Q: How can a small helical binder cover a hydrophobic surface while accommodating the charged side chains around it? That is the problem at this site on a CARD domain-containing protein from Ignisphaera aggregans.

The target sequence is: MVKRKRDRLSILFDILKALSEEPQNPTKLAVLVNMPYDRLKKILDELVEKGLLQYEEQGRVRIYSLSKDGCKVYEELRRVRKVLQDYGLLD

The starting 80-residue minibinder is: NEEEEEEELKEEIVSLILMAFIKGLSRFYAARGIMNKEDFKEKVQILKNKFQRYAKEVNNRPMPILIDLIYENFMEELDQ

The predicted pose of the binder on its target:
């Protein structure tokens, strides 16, 4: 049995869902979304660039949370996820 | 009450635009093996750009971001 890679939108959904529950440091977030830290860090930088995430520095650690836009994107993704799956556009 | 009704209407319009975009993508996905690859990519981008304009007209800040994310996922899945 060959396990298919998790698509980009499913990864995004997992990250947004985890952060919708509470702010997270990237080490804990990597565990929560089952992803290597280095890969997660690149995605987090992209999501901050897109304005979906924000972070605060607490000492040497960044604590990520959803921005206002990130919250709304997550809410809409929740609504359309099933539709995307039904159309075969998402696993 | 008027403010709440206006907000609900905006949410309905946002949902309708997203559903129309997703339906458009599903039609292209069904046809993915039939047309020239470059033609296909161009037509999907035209669809995405059209819905980006709709998103901007309704002045819903997260919607253009969401359309881009769905489009990017669709295009990546095509290359696999």
């Amino acid at each position: 049995m060959v396990k298919r890679k998790r698509d980009r939108l499913s990864i995004l959904f997992d990250i947004l869902k985890a952060l919708s529950e509470e702010p997270q440091n990237p080490t804990k977030l990597a565990v929560l979304v089952n992803m290597p830290y280095d890969r997660l860090k690149k995605i987090l930088d992209e999501l901050v660039e897109k304005g979906l995430l924000q972070y605060e520095e607490q000492g040497r650690v960044r604590i990520y949370s959803l921005s206002k836009d990130g919250c709304k994107v997550y809410e809409e993704l929740r609504r359309v996820r099933k539709v995307l799956q039904d159309y075969g556009l998402l696993d | 009450n008027e403010e709440e009704e206006e907000e609900e209407l905006k949410e309905e319009i946002v949902s309708l635009i997203l559903m129309a975009f997703i339906k458009g993508l599903s039609r292209f996905y069904a046809a993915r093996g039939i047309m020239n690859k470059e033609d296909f990519k161009e037509k999907v981008q035209i669809l995405k750009n059209k819905f980006q304009r709709y998103a901007k007209e309704v002045n819903n800040r997260p919607m253009p971001i969401l359309i881009d994310l769905i489009y990017e996922n669709f295009m990546e899945e095509l290359d696999q």

A: Every structure and binding effect here is computed, not measured. The binder's first helix lies against target Val80, Val83, Leu84, Tyr87 and Leu89. Its third helix covers target Leu9, Leu12, Val73 and Leu77, and salt bridges reach target residues including Arg8 and Asp69. Each step alters the working design, meaning the best binder so far.

Q: What does K23H do to affinity?

A: Nothing meaningful; predicted affinity holds steady. On the first helix, Lys23 only grazes target Tyr87, whereas histidine hydrogen-bonds to it. Binder Glu77 meanwhile loses its salt bridge to target Arg4, possibly offsetting the gain. The substitution is not kept.

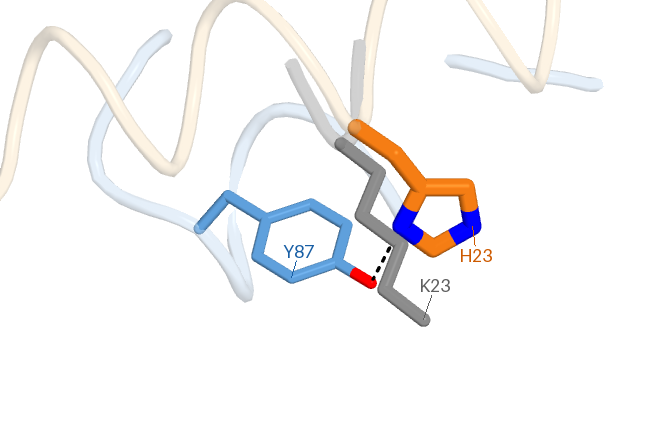
K23H beside target Tyr87, with the old side chain gray, the new one orange and target residues blue. Throughout, dashed lines are the polar contacts of just the one model drawn; only those that persist from model to model count as bonds in the text.

Q: Does a variant with L25Q, Y29L, N73T and E76K retain, exceed or fall short of the working design's binding?

A: It is predicted to fall far short, with no reliable placement on the target. Binder Asn73 normally hydrogen-bonds to the backbone of target Arg8 and Leu9, and binder Glu76 pairs with that arginine. Threonine may miss those bonds and lysine may be repelled, but this step isolates neither effect.

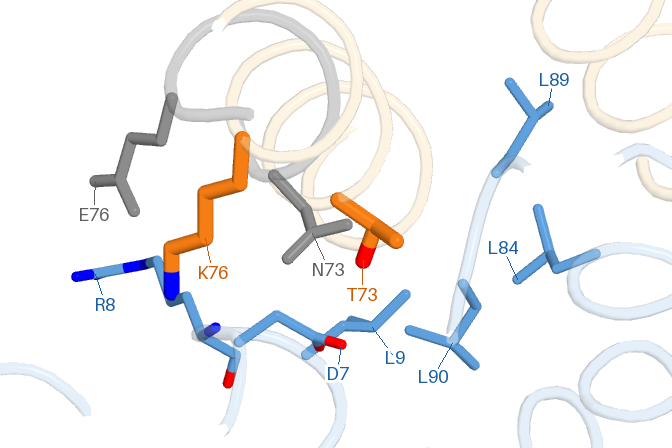
N73T and E76K laid onto the earlier pose, near target Asp7, Arg8, Leu9 and Leu89.

Q: In which direction does Y29N shift affinity?

A: Sharply upward, the predictions say. Tyr29, on the first helix, rests against target Leu89. Asparagine keeps that contact and adds a hydrogen bond to the backbone of target Tyr87, so a short amide seems to suit this helix end. Binder Leu25 also settles against target Leu89, and binder Ile70 against target Leu84. This becomes the working design.

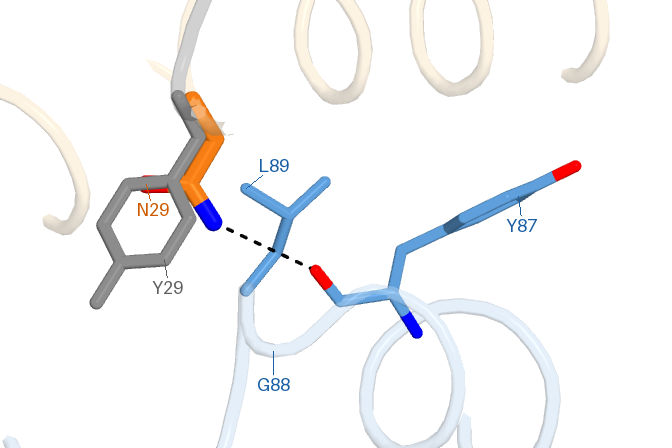
Y29N with target Tyr87, Gly88 and Leu89.

Q: Does F28L make a better or a worse binder?

A: A worse one, as modelled. Neither side chain at this first-helix position keeps contact with the target, yet binder Asn29 loses its new hydrogen bond. The phenylalanine may support its neighbour's placement indirectly.

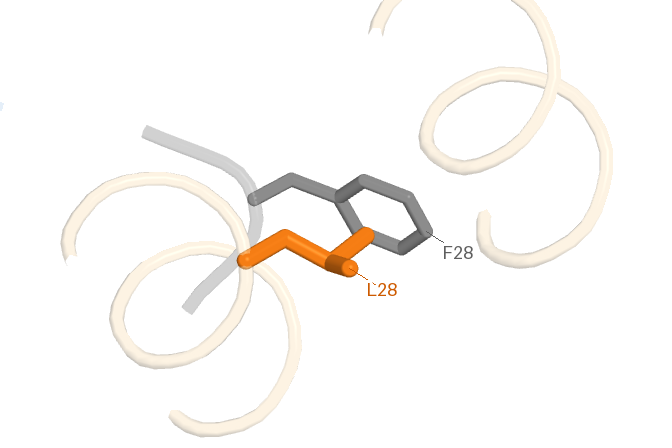
F28L, with no target residue close enough to draw.

Q: How would you characterise the outcome of F74W?

A: Predicted binding is greatly impaired. Both rings reach target Leu89 from the third helix, but with tryptophan, binder Asn73 loses its hydrogen bond to target Asp7 and binder Glu76 leaves target Arg8. The larger ring may nudge this segment out of position.

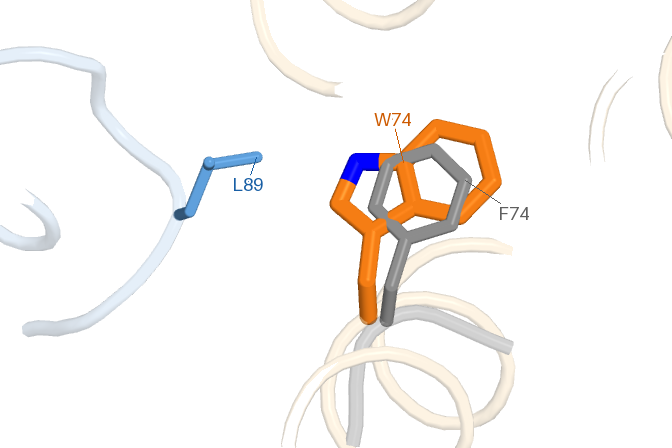
F74W beside target Leu89.

Q: What do S26A, N29Y, N59D and R61K together do to affinity?

A: They lower predicted affinity. Restoring Tyr29 removes the bond to the backbone of target Tyr87, and in the binder's loop Lys61 fails to keep arginine's salt bridge to target Asp69. Ala26 still meets target Tyr87, while position 59 has no lasting contact either way. Given the earlier Y29N result, the reversal probably contributes.

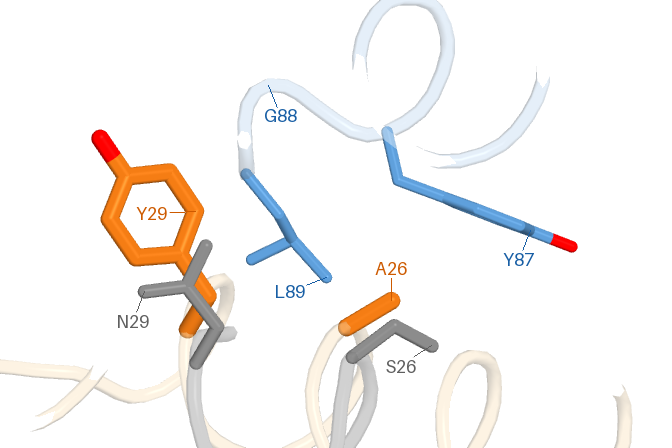
N29Y and S26A near target Tyr87, Gly88 and Leu89.

Q: Do L18E, I22Y, I65M and L66V match the working design's binding, exceed it or fall short?

A: They fall far short in the prediction. Leu18 gives up hydrophobic contact with target Val80 for a glutamate that pairs with target Arg79 but sits near the like charge of target Glu76. Val66 no longer reaches target Val73. Tyr22 and Met65 touch more of the target, yet binder Asn29 loses its hold, so the added bulk may spoil the fit elsewhere.

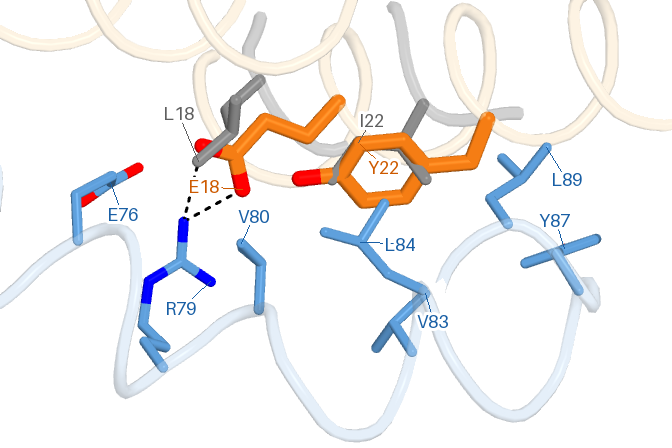
I22Y and L18E with target Glu76, Arg79, Val80, Val83, Leu84 and Tyr87.

Q: Which way does affinity move with L25F, L66M, N73S and E76F?

A: Downward; a large drop is expected. Ser73 touches target Arg8 but lacks asparagine's hydrogen bonds to target Asp7 and the backbone of target Arg8, Leu9 and Leu89. Phe25 loses target Leu89, Met66 loses target Val73, and Phe76 stays against target Arg8. The missing hydrogen bonds are one plausible cause.

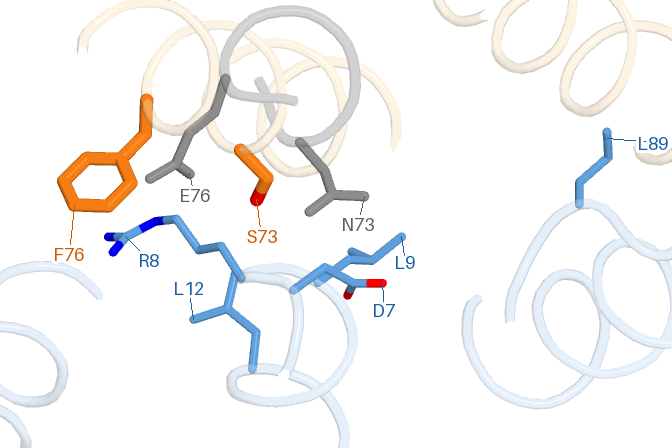
N73S and E76F near target Asp7, Arg8, Leu9 and Leu89.

Q: Is the binder better or worse with L18H, L25Q, R61N and L69Y?

A: Much worse by prediction, and it sits differently. Tyr69 keeps target Leu12 but trades target Lys50 for Arg8, while His18 moves from target Val80 to Tyr87. Gln25 loses target Leu89, and neutral Asn61 loses the salt bridge to target Asp69. Any of these could drive the shift.

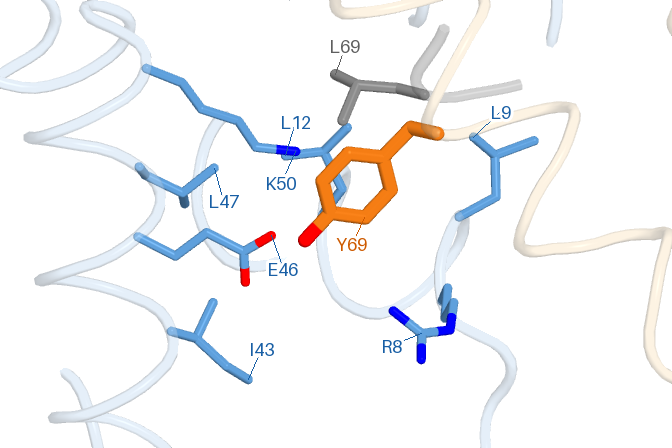
L69Y among target residues including Arg8, Leu12 and Lys50.

Q: What is the binding outcome of S15R, N49E, L66F and E76D?

A: Improved binding is predicted. On the third helix, Phe66 keeps leucine's contacts with target Val73, Glu76 and Leu77 and extends to Val80, perhaps filling that surface better. Binder Asp76 gains a salt bridge to target Arg8, as does binder Glu11 to target Lys72. Arg15 replaces serine's hydrogen bond to target Arg79 with packing, despite their like charges, and Glu49 makes no steady contact. Credit cannot be divided, and all four enter the working design.

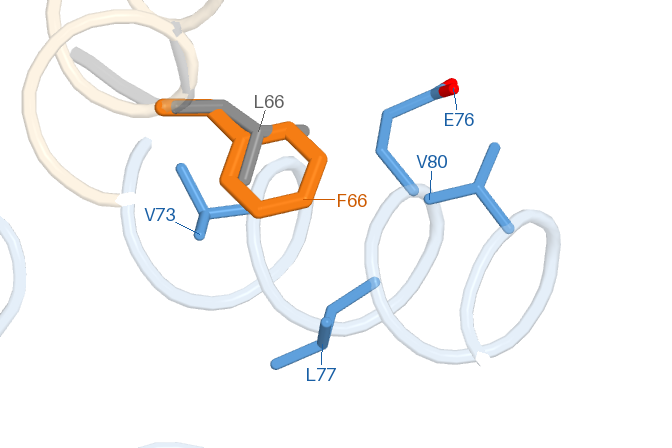
L66F with target Val73, Glu76, Leu77 and Val80.

Q: What happens to affinity with E11D, L25Y, R61K and I65L?

A: Computed affinity falls steeply, and no dependable complex emerges. The original residues supply salt bridges to target Lys72 and Asp69 and packing against target Leu89, Lys50 and Leu52. Charges are preserved, so altered reach or shape may be responsible.

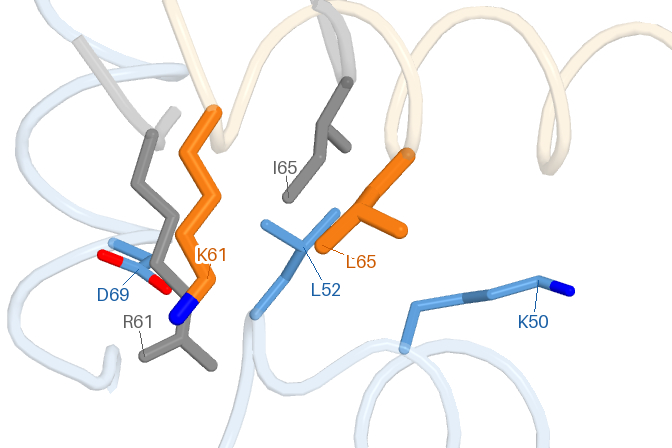
I65L and R61K near target Lys50, Leu52 and Asp69.

Q: Does S26A alone retain the working design's binding, exceed it or fall short?

A: It falls far short as modelled, leaving the binder's position uncertain. Ser26 lies against target Tyr87, and alanine removes only its hydroxyl. Alanine keeps that contact in the earlier combination, so the contacts do not explain so large a loss.

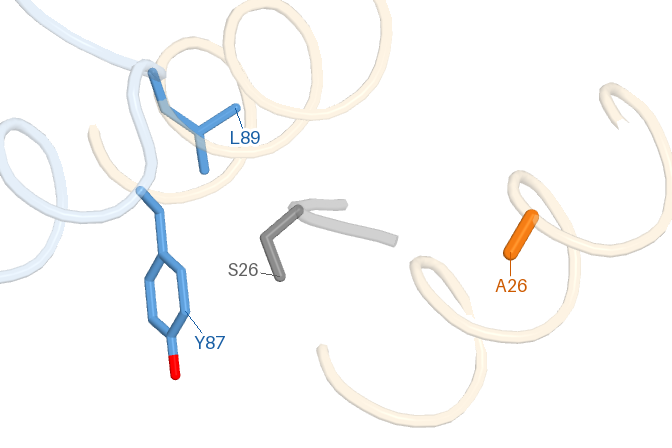
S26A laid onto the earlier pose, beside target Tyr87 and Leu89.

Q: In which direction do R15Q, I65L, E72D and E77K shift affinity?

A: Neither; predicted affinity is about unchanged. Lys77 forms salt bridges with target Asp7 and Asp91, while the shorter Asp72 loses those with target Arg8 and Lys50. Gln15 only brushes target Arg79, and Leu65 keeps target Leu52 but not Lys50. Gains and losses may cancel, and the working design stands.

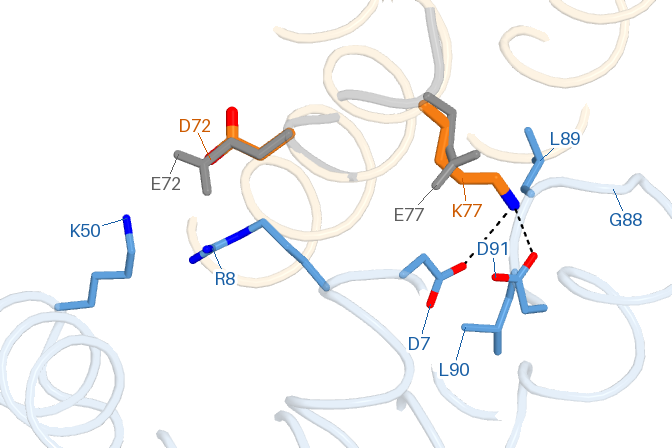
E77K and E72D with target Asp7, Arg8, Lys50 and Asp91.

Q: Does L25F on its own give a better or a worse binder?

A: A far worse one is predicted, without a trustworthy bound arrangement. Leu25 nestles against target Leu89, where a rigid aromatic ring may not fit. This agrees with the lost contact in the earlier combination containing Phe25.

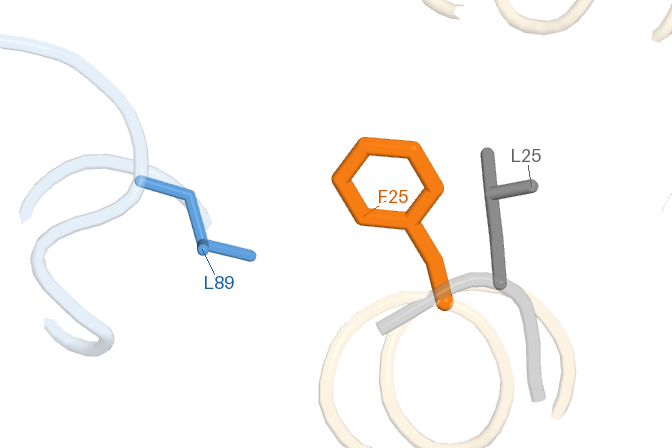
L25F beside target Leu89.

Q: How does binding fare with A31M?

A: It is essentially unchanged in the prediction. Neither residue at this first-helix position steadily engages the target, so the longer chain presumably has little to offer. It is not carried forward.

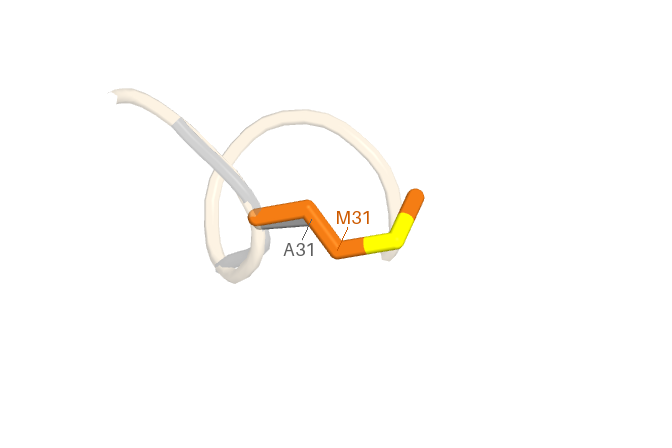
A31M, with no target residue near enough to show.

Q: What do L18Q, K23L, S26A and I65L do to affinity?

A: They greatly lower expected affinity, and the binder finds no convincing placement. Glutamine puts a polar group where Leu18 meets target Val80, and binder positions 23 and 26 both border target Tyr87. S26A is damaging alone, so this step says little about the others.

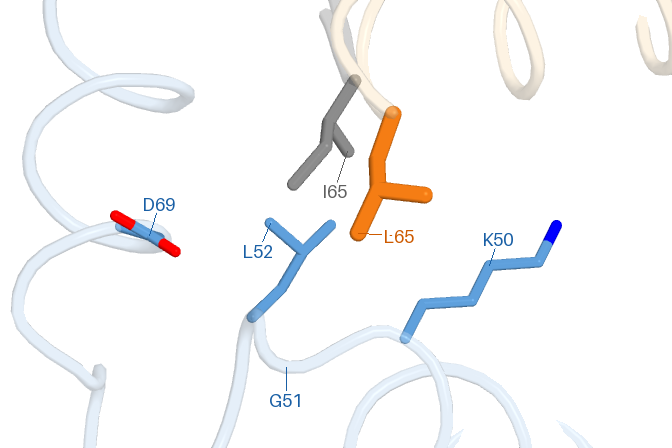
I65L near target Lys50, Gly51, Leu52 and Asp69.

Q: Does I22L retain, exceed or fall short of the current binding?

A: It retains predicted binding. Leucine covers target Val80, Leu84 and Tyr87 as isoleucine does, although binder Lys23 slips off that tyrosine. The patch appears to accept either aliphatic shape. Ile22 stays.

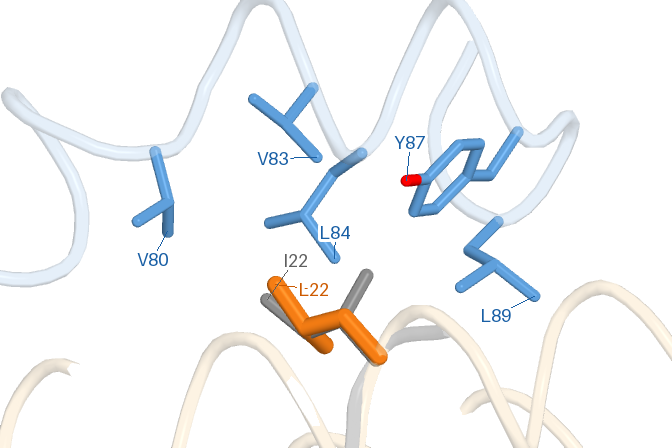
I22L with target Val80, Leu84 and Tyr87.

Q: Which way does R15I move affinity?

A: Far downward in the prediction, with no clear binding mode. Arg15 lies along target Arg79. Serine and glutamine are accommodated here in other backgrounds, so positive charge seems dispensable. A branched hydrophobic side chain may simply suit this charged edge poorly.

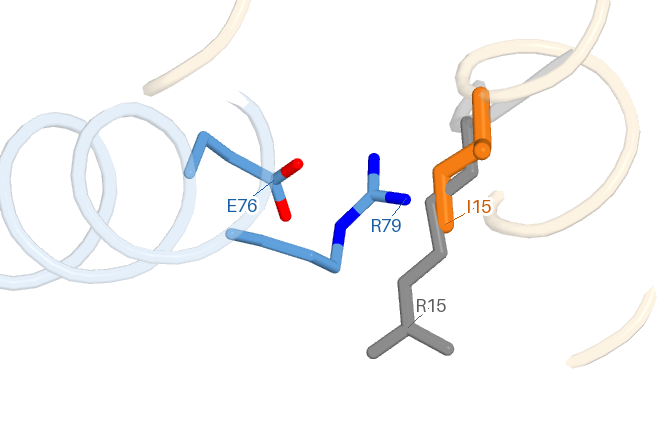
R15I laid onto the earlier pose, near target Glu76 and Arg79.

Q: Which design comes out best overall?

A: The one carrying Y29N, S15R, N49E, L66F and E76D. Its interface is confidently modelled, and its predicted binding is far better than the starting design's.

Its sequence is: NEEEEEEELKEEIVRLILMAFIKGLSRFNAARGIMNKEDFKEKVQILKEKFQRYAKEVNNRPMPIFIDLIYENFMDELDQ

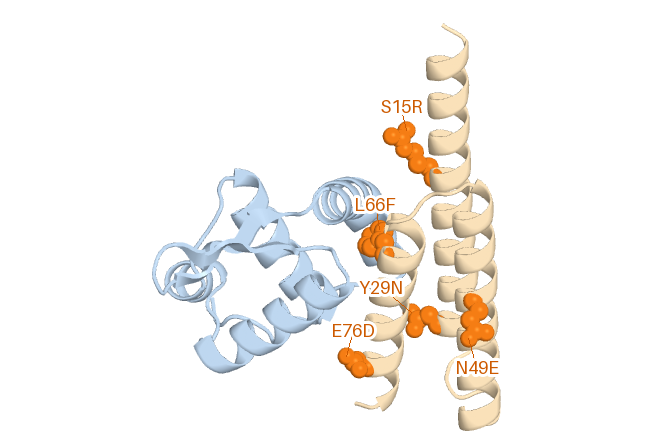
The whole final complex, with the target pale blue, the binder pale orange and side chains that differ from the start as orange spheres.

Q: What does this target want from a binder?

A: The predictions favor a closely fitted hydrophobic centre. Binder Leu18, Met19 and isoleucine or leucine at 22 cover the target helix from Val80 to Tyr87. Binder Leu25 and Phe74 meet target Leu89, binder Leu69 meets target Leu12, and binder Phe66, adopted as part of a group, spans target Val73 to Val80.

Around that centre, they favor short amides that bond to the target backbone: Asn29, the clearest single gain, and probably Asn73. They also favor keeping Ser26, Phe28 and a polar residue at 15. At the rim, binder Glu11, Arg61, Glu72 and Asp76 complement target Lys72, Asp69, Lys50 and Arg8, though no step isolates their value.

The substitutions to avoid are larger rings at binder positions 25 and 74, alanine at 26, leucine at 28, a return to tyrosine at 29 and isoleucine at 15.